# A minibinder against a Fur family regulator

The surface this binder covers is mostly helical, edged by loops and a little strand, and it mixes charged, polar and hydrophobic side chains. It belongs to a Fur family transcriptional regulator from Geobacteraceae, and the binder is a 77-residue miniprotein.

Target sequence: MRDANEFKKTKLDQLHALCRAKGLPLTVQRTVIMDALAARTDHPTADEIYEEVKPLLTGVSRTTVYRVLEAFVAHGLVQKIGSSAAKAHFDADVARHHHLECIRCGAISDIPHCEAYDIPLPSSEGNRHQVLDYAIHFRGVCARCRFAGQDPPEESA

Starting binder: QPEPEEFSLREYTDEQRAELDALGDELIERNNGNPSPEVWAAFIAFDEAVARGEDEDAYLLIYPDGRVEYGNPSASQ

Predicted starting complex, target first:
Amino acid sequence: MRDANEFKKTKLDQLHALCRAKGLPLTVQRTVIMDALAARTDHPTADEIYEEVKPLLTGVSRTTVYRVLEAFVAHGLVQKIGSSAAKAHFDADVARHHHLECIRCGAISDIPHCEAYDIPLPSSEGNRHQVLDYAIHFRGVCARCRFAGQDPPEESA
Amino acid sequence: QPEPEEFSLREYTDEQRAELDALGDELIERNNGNPSPEVWAAFIAFDEAVARGEDEDAYLLIYPDGRVEYGNPSASQ
Repeated sequence: MRDANEFKKTKLDQLHALCRAKGLPLTVQRTVIMDALAARTDHPTADEIYEEVKPLLTGVSRTTVYRVLEAFVAHGLVQKIGSSAAKAHFDADVARHHHLECIRCGAISDIPHCEAYDIPLPSSEGNRHQVLDYAIHFRGVCARCRFAGQDPPEESA
Repeated sequence: QPEPEEFSLREYTDEQRAELDALGDELIERNNGNPSPEVWAAFIAFDEAVARGEDEDAYLLIYPDGRVEYGNPSASQ
């Protein structure tokens, strides 16, 4: 995670600006939950965020954490990353990058963007639709699952 | 002296906060822990109406099957 403190500050500033523009209350709960999510790079579930913030937000309900995360998604501050499994994962980085979903364990990994993944967006001027962005969702087998069936006469690596 | 930031920092009353948490708890319980985006959108609309001071007119109905209905007669004028 490069410059995690700067990214966190950016996300908190975005949250504050959204609340101001929408007339929404700025609360300690929203701030702490965004701060926790923005510090993560492993794409946590809502339950994982709840367990992390529970000691920081005395008496917070699981329900409140879910509500806050869903509001972040609805307002475009956070992305939900879908998977074949039932559980959604959350990513505070809404900038263009890509993901690999492991078809064996369900883990979601980042795939950095590079020029090989550049695609032209459909033109917005002659189209009734406004196209804003894209993301590529790869499906495959993560490194951990690839090597889990290795015969170990001794440990690999 | 008021600052521009104070207009964007709306404080719920303690009663409003408790009510929103209770409604959220009920909404999640009646949706088996996984409300749909449509259900969340209705609750978020109600929360925003409360933040605008429209809570005397705005309502959120939560049905036994977990569906919700948001309405705001002030917004439909």

Every structure and binding outcome here is computed, and nothing has been measured. Each variant is built on the best design so far and compared with it. Mutations are always in the binder, which starts without a dependable position on the target.

## R10K/W40E

Is binding lost with R10K/W40E?

Prediction: Yes, binding declines. The binder's loop residue Arg10 keeps its charge as lysine, while Trp40 in its second helix trades a large ring for an acid. Neither design docks reliably, so no contact accounts for the decline.

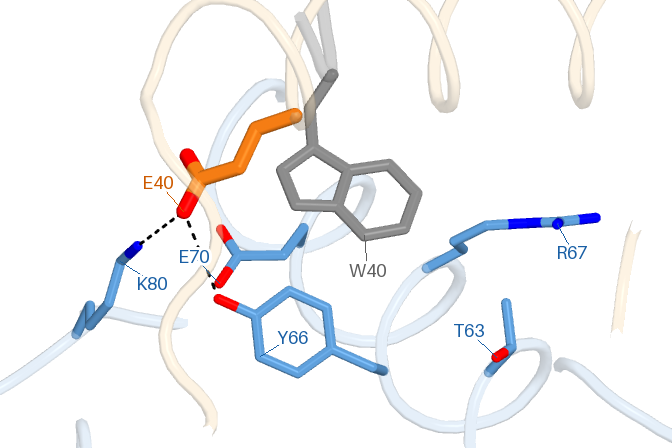
W40E near the target's Tyr66, Arg67 and Glu70, with the old side chain gray, the new one orange and target residues blue. Only one of the repeated predictions is pictured each time, with dashes for its possible hydrogen bonds; the text follows the consensus of the predictions, so the two can differ.

## F43I

Does F43I leave the binder's affinity intact?

Prediction: No, affinity drops. A branched aliphatic side chain replaces a flat ring in the second helix. The docking stays uncertain, but hydrophobicity alone appears insufficient here.

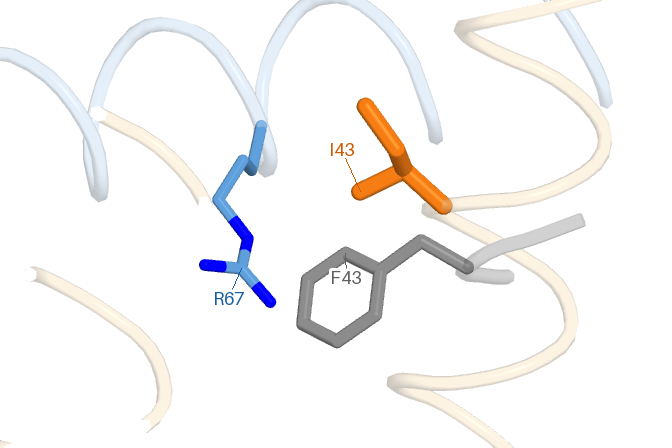
F43I beside the target's Arg67.

## D25Q/W40H

How would you characterise the effect of D25Q/W40H on binding?

Prediction: Unfavourable; binding suffers. The binder's first helix loses a negative charge and its second gets a smaller, more polar ring. With no settled complex, either could be responsible.

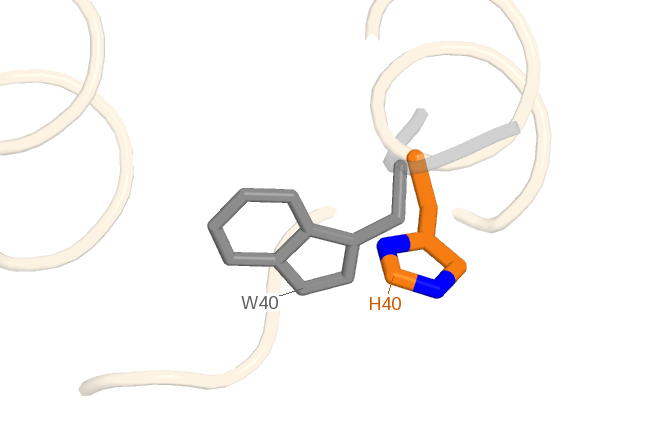
W40H, with the old binder overlaid on the new pose and no target residue close enough to draw.

## D25S/I28W

Is complex formation favoured or disfavoured by D25S/I28W?

Prediction: Disfavoured. In the binder's first helix, Asp25 loses its charge and Ile28, a turn away, becomes much bulkier. The placement is too uncertain to identify a clash or a lost bond.

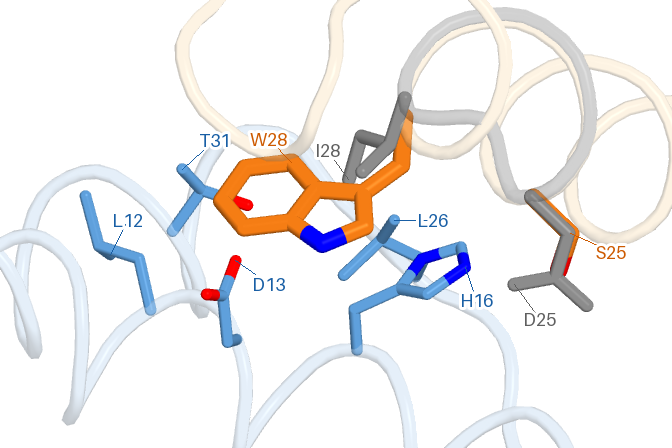
D25S/I28W near the target's Leu12, Asp13, His16, Leu26 and Thr31, with the old binder overlaid on the new pose.

## S8Q/G33W

Would you expect S8Q/G33W to loosen the binder's hold?

Prediction: Yes, it loosens. The binder's Ser8 lies in its first strand and Gly33 in the loop between its helices. Glycine allows turns that tryptophan resists, so the loop may be strained, though there are no trustworthy contacts to consult.

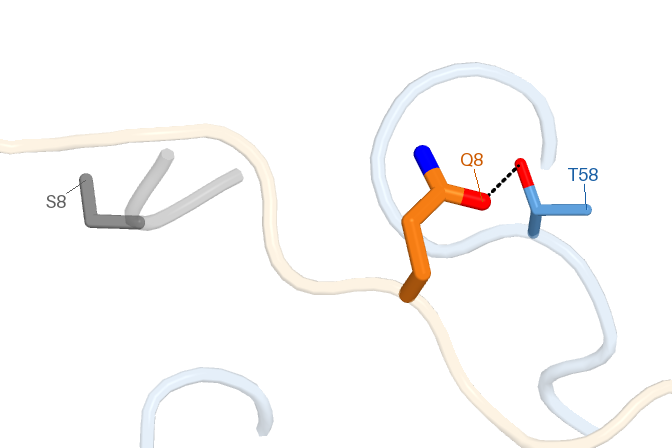
S8Q near the target's Thr58, with the old binder overlaid on the new pose.

## D21L/F43R

Would dropping D21L/F43R from the panel mean missing a better binder?

Prediction: No, drop it; binding declines. The first helix loses an acid and the second swaps a ring for a positive charge. A less negative binder may suit this target poorly, but the docking remains unresolved.

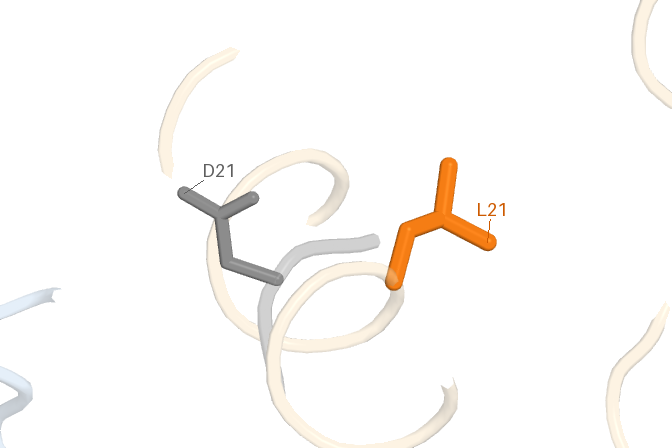
D21L, with the old binder overlaid on the new pose and no target residue within drawing range.

## W40Y

Does binding weaken with W40Y?

Prediction: Yes, it declines. Tyrosine keeps an aromatic ring and a hydrogen-bond donor in the second helix, yet no convincing complex forms. Since glutamate and histidine also appear in poorer variants, tryptophan's size or shape may matter.

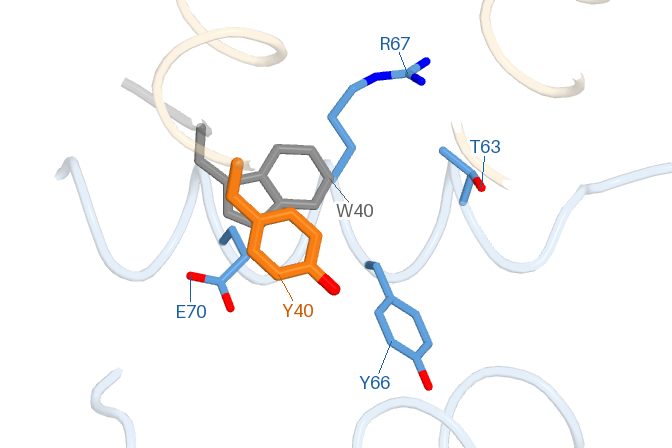
W40Y among the target's Thr63, Tyr66, Arg67 and Glu70.

## S8R

Does the binder's affinity survive S8R intact?

Prediction: No, affinity drops. A long, positive side chain replaces a small polar one in the first strand. The binder still finds no definite site, leaving the drop unexplained.

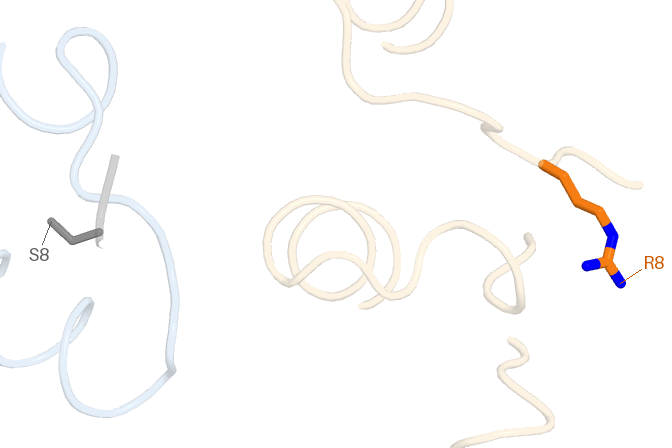
S8R, with the old binder overlaid on the new pose and no target residue near enough to show.

## G24Y/I44R

What is the effect of G24Y/I44R on binding?

Prediction: Unfavourable; binding suffers. The first helix gains a ring where it had no side chain, and the second gains a charge where it was hydrophobic. Both are drastic changes, and the uncertain docking cannot separate them.

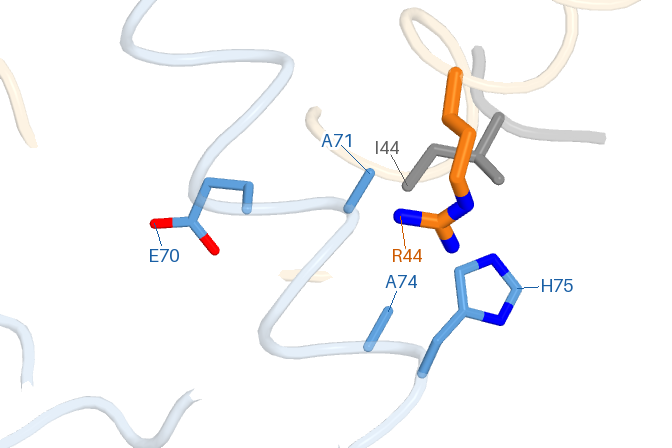
I44R near the target's Glu70, Ala71, Ala74 and His75.

## I28V/I44R

Does I28V/I44R favour or disfavour the complex?

Prediction: The complex is disfavoured. Arg44 now accompanies a shorter side chain in the binder's first helix, again without reliable contacts. Its presence in both this variant and the previous one casts suspicion on it, but it is not tested alone.

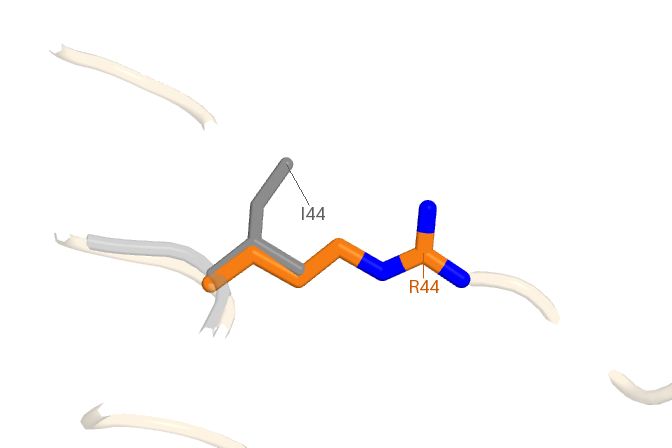
I44R, with the old binder overlaid on the new pose and no target residue close enough to draw.

## E6Y/P73R

Should E6Y/P73R loosen the binder's grip?

Prediction: No, it tightens it. The binder now docks in a well-defined position, and both mutations are carried forward. Yet neither Tyr6, in its first strand, nor Arg73, in a loop near its C-terminus, keeps steady contact with the target. The benefit may come indirectly through the binder's fold, and cannot be assigned to either one.

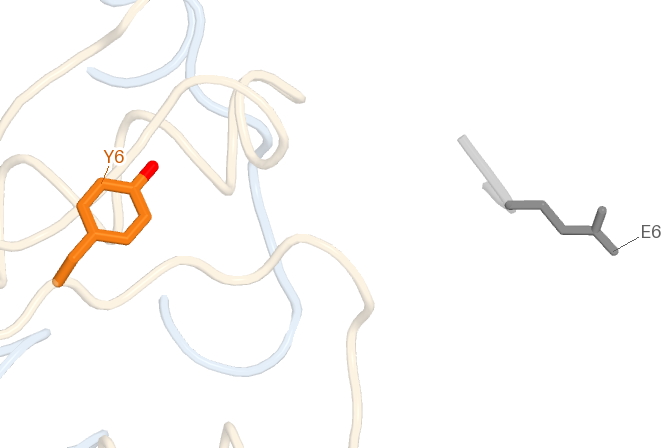
E6Y, with the old binder overlaid on the new pose and no target residue within drawing range.

## P37L

Would leaving out P37L mean overlooking a better binder?

Prediction: No, leave it out; binding declines. The binder's Pro37 has no steady target contact, but with leucine the docking becomes uncertain again. Proline often helps start a helix, so it may set up the second one.

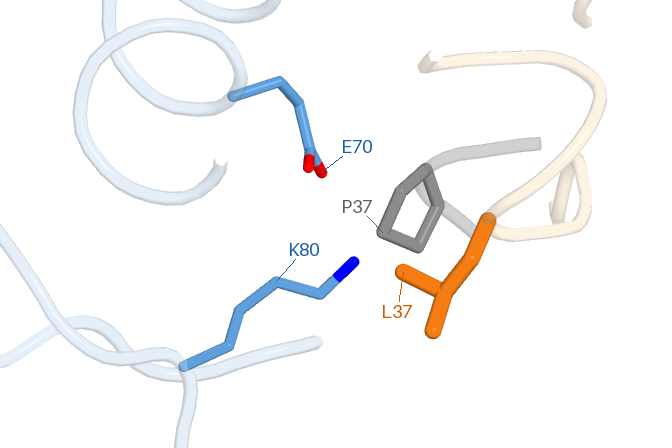
P37L near the target's Glu70 and Lys80.

## N34D/E48M

Is binding lost with N34D/E48M?

Prediction: Yes, it declines sharply. The binder's loop residue Asn34 hydrogen-bonds to the target's Lys80 and rests against Lys87 and Ala88. Its Glu48, in the second helix, lies against the target's Leu24 and hydrogen-bonds to His75. After the mutations, no dependable complex remains.

Methionine cannot reproduce glutamate's hydrogen bonding, and aspartate lacks asparagine's donor group. Either change could contribute.

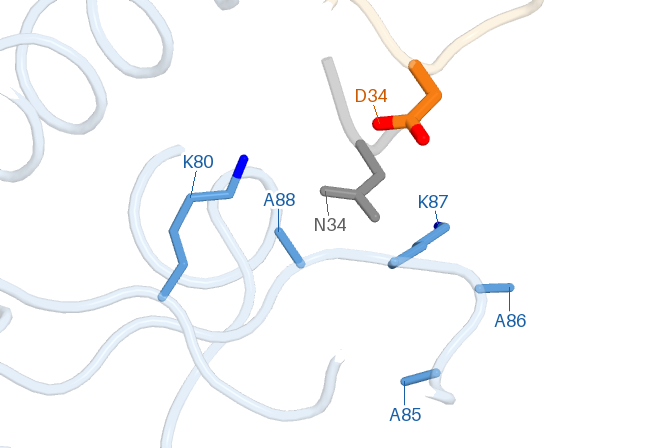
N34D near the target's Lys80, Lys87 and Ala88, with the variant overlaid on the earlier design's pose.

## A51F

Does A51F leave affinity intact?

Prediction: No, affinity drops. The binder's Ala51, in the second helix, sits against the target's Pro25, and phenylalanine unsettles the docking. A methyl group seems to suit this spot better than a large ring.

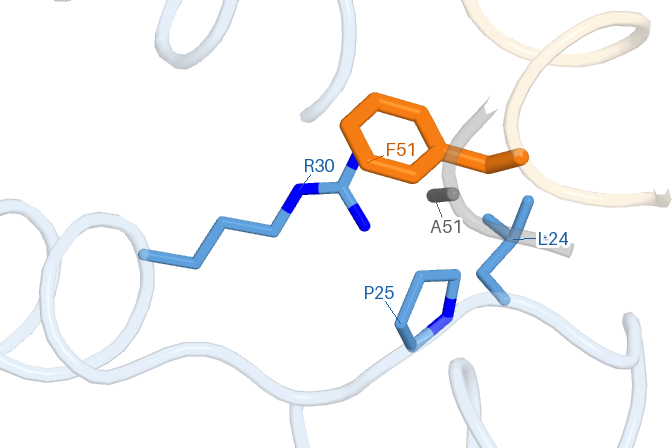
A51F beside the target's Leu24, Pro25 and Arg30.

## I28V

How would you describe the effect of I28V alone?

Prediction: Unfavourable; binding suffers. The binder's Ile28 nestles against the target's Arg62, Thr63 and Tyr66. Valine is only one carbon smaller, yet the complex loses its definition. With tryptophan here also part of a poorer variant, a close fit probably matters more than bulk.

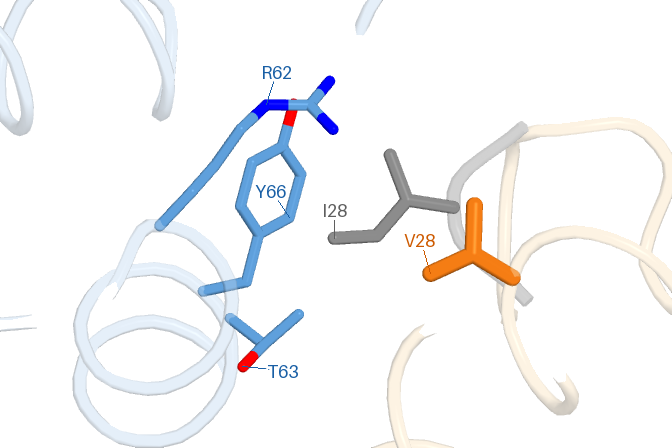
I28V beside the target's Arg62, Thr63 and Tyr66, with the variant overlaid on the earlier design's pose.

## E19L/E29D

Is complex formation favoured or disfavoured by E19L/E29D?

Prediction: Strongly favoured. Both mutations lie in the binder's first helix, and both are carried forward. Position 19 has no steady target contact before or after. Glu29 has none either, but Asp29 forms a salt bridge with the target's Arg62.

Elsewhere, the binder's Asp21 now meets the target's Thr63, and its Trp40 hydrogen-bonds to Glu70. Meanwhile its Asn34 leaves the target's Lys87 and Ala88, and its Pro35 backbone loses a hydrogen bond to Lys80.

The shorter acid may place its charge better, shifting the grip from the loop toward the helices. Leu19 could also help by stabilising its helix, so the credit stays with the pair.

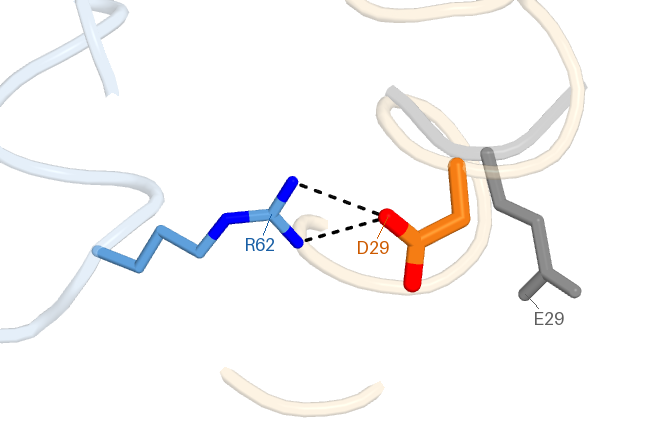
E29D beside the target's Arg62.

## F43L

Would you expect F43L to loosen the hold on the target?

Prediction: Yes, it loosens greatly. The binder's Phe43 lies against the target's Arg67, and leucine leaves the complex poorly defined. An aromatic face can attract arginine's positive group as well as cover its hydrocarbon stem. That may be why isoleucine and leucine both fall short, and it fits the poorer variant with arginine here.

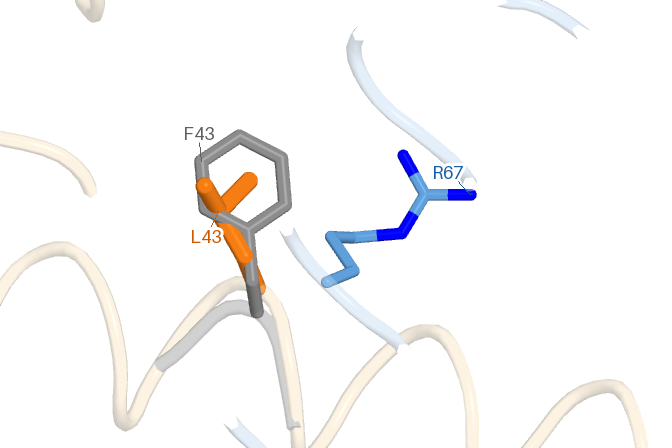
F43L beside the target's Arg67.

## E48Y/A51W

Would setting E48Y/A51W aside mean missing a better binder?

Prediction: No, set it aside; binding declines. The binder's Tyr48 still touches the target's Leu24 but lacks the glutamate's hydrogen bond to His75. Its Trp51 reaches the target's Leu24 as well as Pro25, which alanine already contacts. The binder's Asn34 also loses its hydrogen bond to the target's Lys80.

Extra hydrophobic contact apparently does not repay the polar losses or possible crowding. That agrees with the earlier variants at both positions.

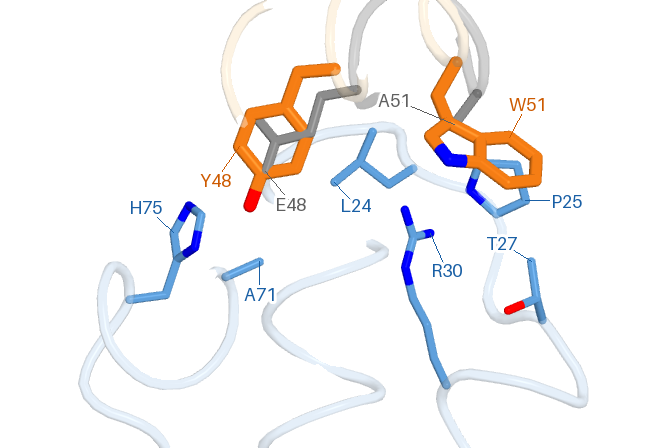
E48Y/A51W near the target's Leu24, Pro25, Arg30 and His75.

## E69F

Is binding lost with E69F?

Prediction: No, it is gained, and the mutation is kept. Position 69, in the binder's third strand, has no steady target contact as either residue. Elsewhere, the binder's Asp25 gains a salt bridge with the target's Arg62, while its Asn34 loses the hydrogen bond to Lys80.

Phenylalanine suits strands and may steady the fold, though the contacts show no direct cause. The Lys80 bond seems dispensable, since binding is predicted to improve without it.

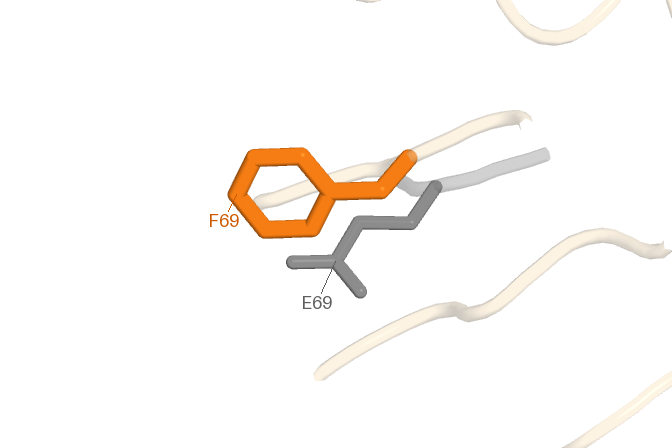
E69F, with no target residue near enough to show.

## What this target wants from a binder

The best design overall carries E6Y/E19L/E29D/E69F/P73R. It has a confidently modelled interface and is predicted to bind far better than the starting design.

Final binder: QPEPEYFSLREYTDEQRALLDALGDELIDRNNGNPSPEVWAAFIAFDEAVARGEDEDAYLLIYPDGRVFYGNRSASQ

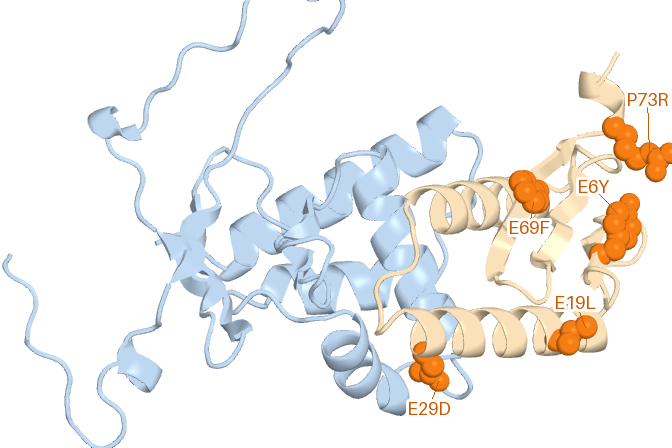
The whole final complex, with the target pale blue, the binder pale orange and the side chains that differ from the start as orange spheres.

The predictions favour acids facing the target's Arg62 and Arg67. The binder's Asp25 and Asp29 form salt bridges with Arg62, and its Asp21 and Asp47 with Arg67. Asp21 also hydrogen-bonds to the target's Ser61.

Alongside these charges, the models favour closely fitted hydrophobic side chains. The binder's Ile28 meets the target's Thr63 and Tyr66, its Phe43 covers Arg67, and its Ile44 rests on Glu70 and Ala71. Its Trp40 spans the target's Tyr66, Arg67 and Glu70, donating a hydrogen bond to the last. Single mutations support keeping isoleucine at 28, tryptophan at 40 and phenylalanine at 43. The case for Asp21, Asp25 and Ile44 rests on contacts and paired mutations, and that for Asp47 on contacts alone.

At the edges, the predictions favour a small residue at binder position 51 against the target's Pro25, and glutamate at 48 to bond with His75. The binder's Arg52 and Asn34 hydrogen-bond to the target's backbone at Lys22 and Ser84, respectively.

The changes to avoid, by these predictions, are trimming the central hydrophobic residues, removing the interface acids, putting a large ring at 51 and replacing Pro37 with leucine. Positions away from the target deserve attention too, since Asp29 is the only retained mutation that steadily touches it.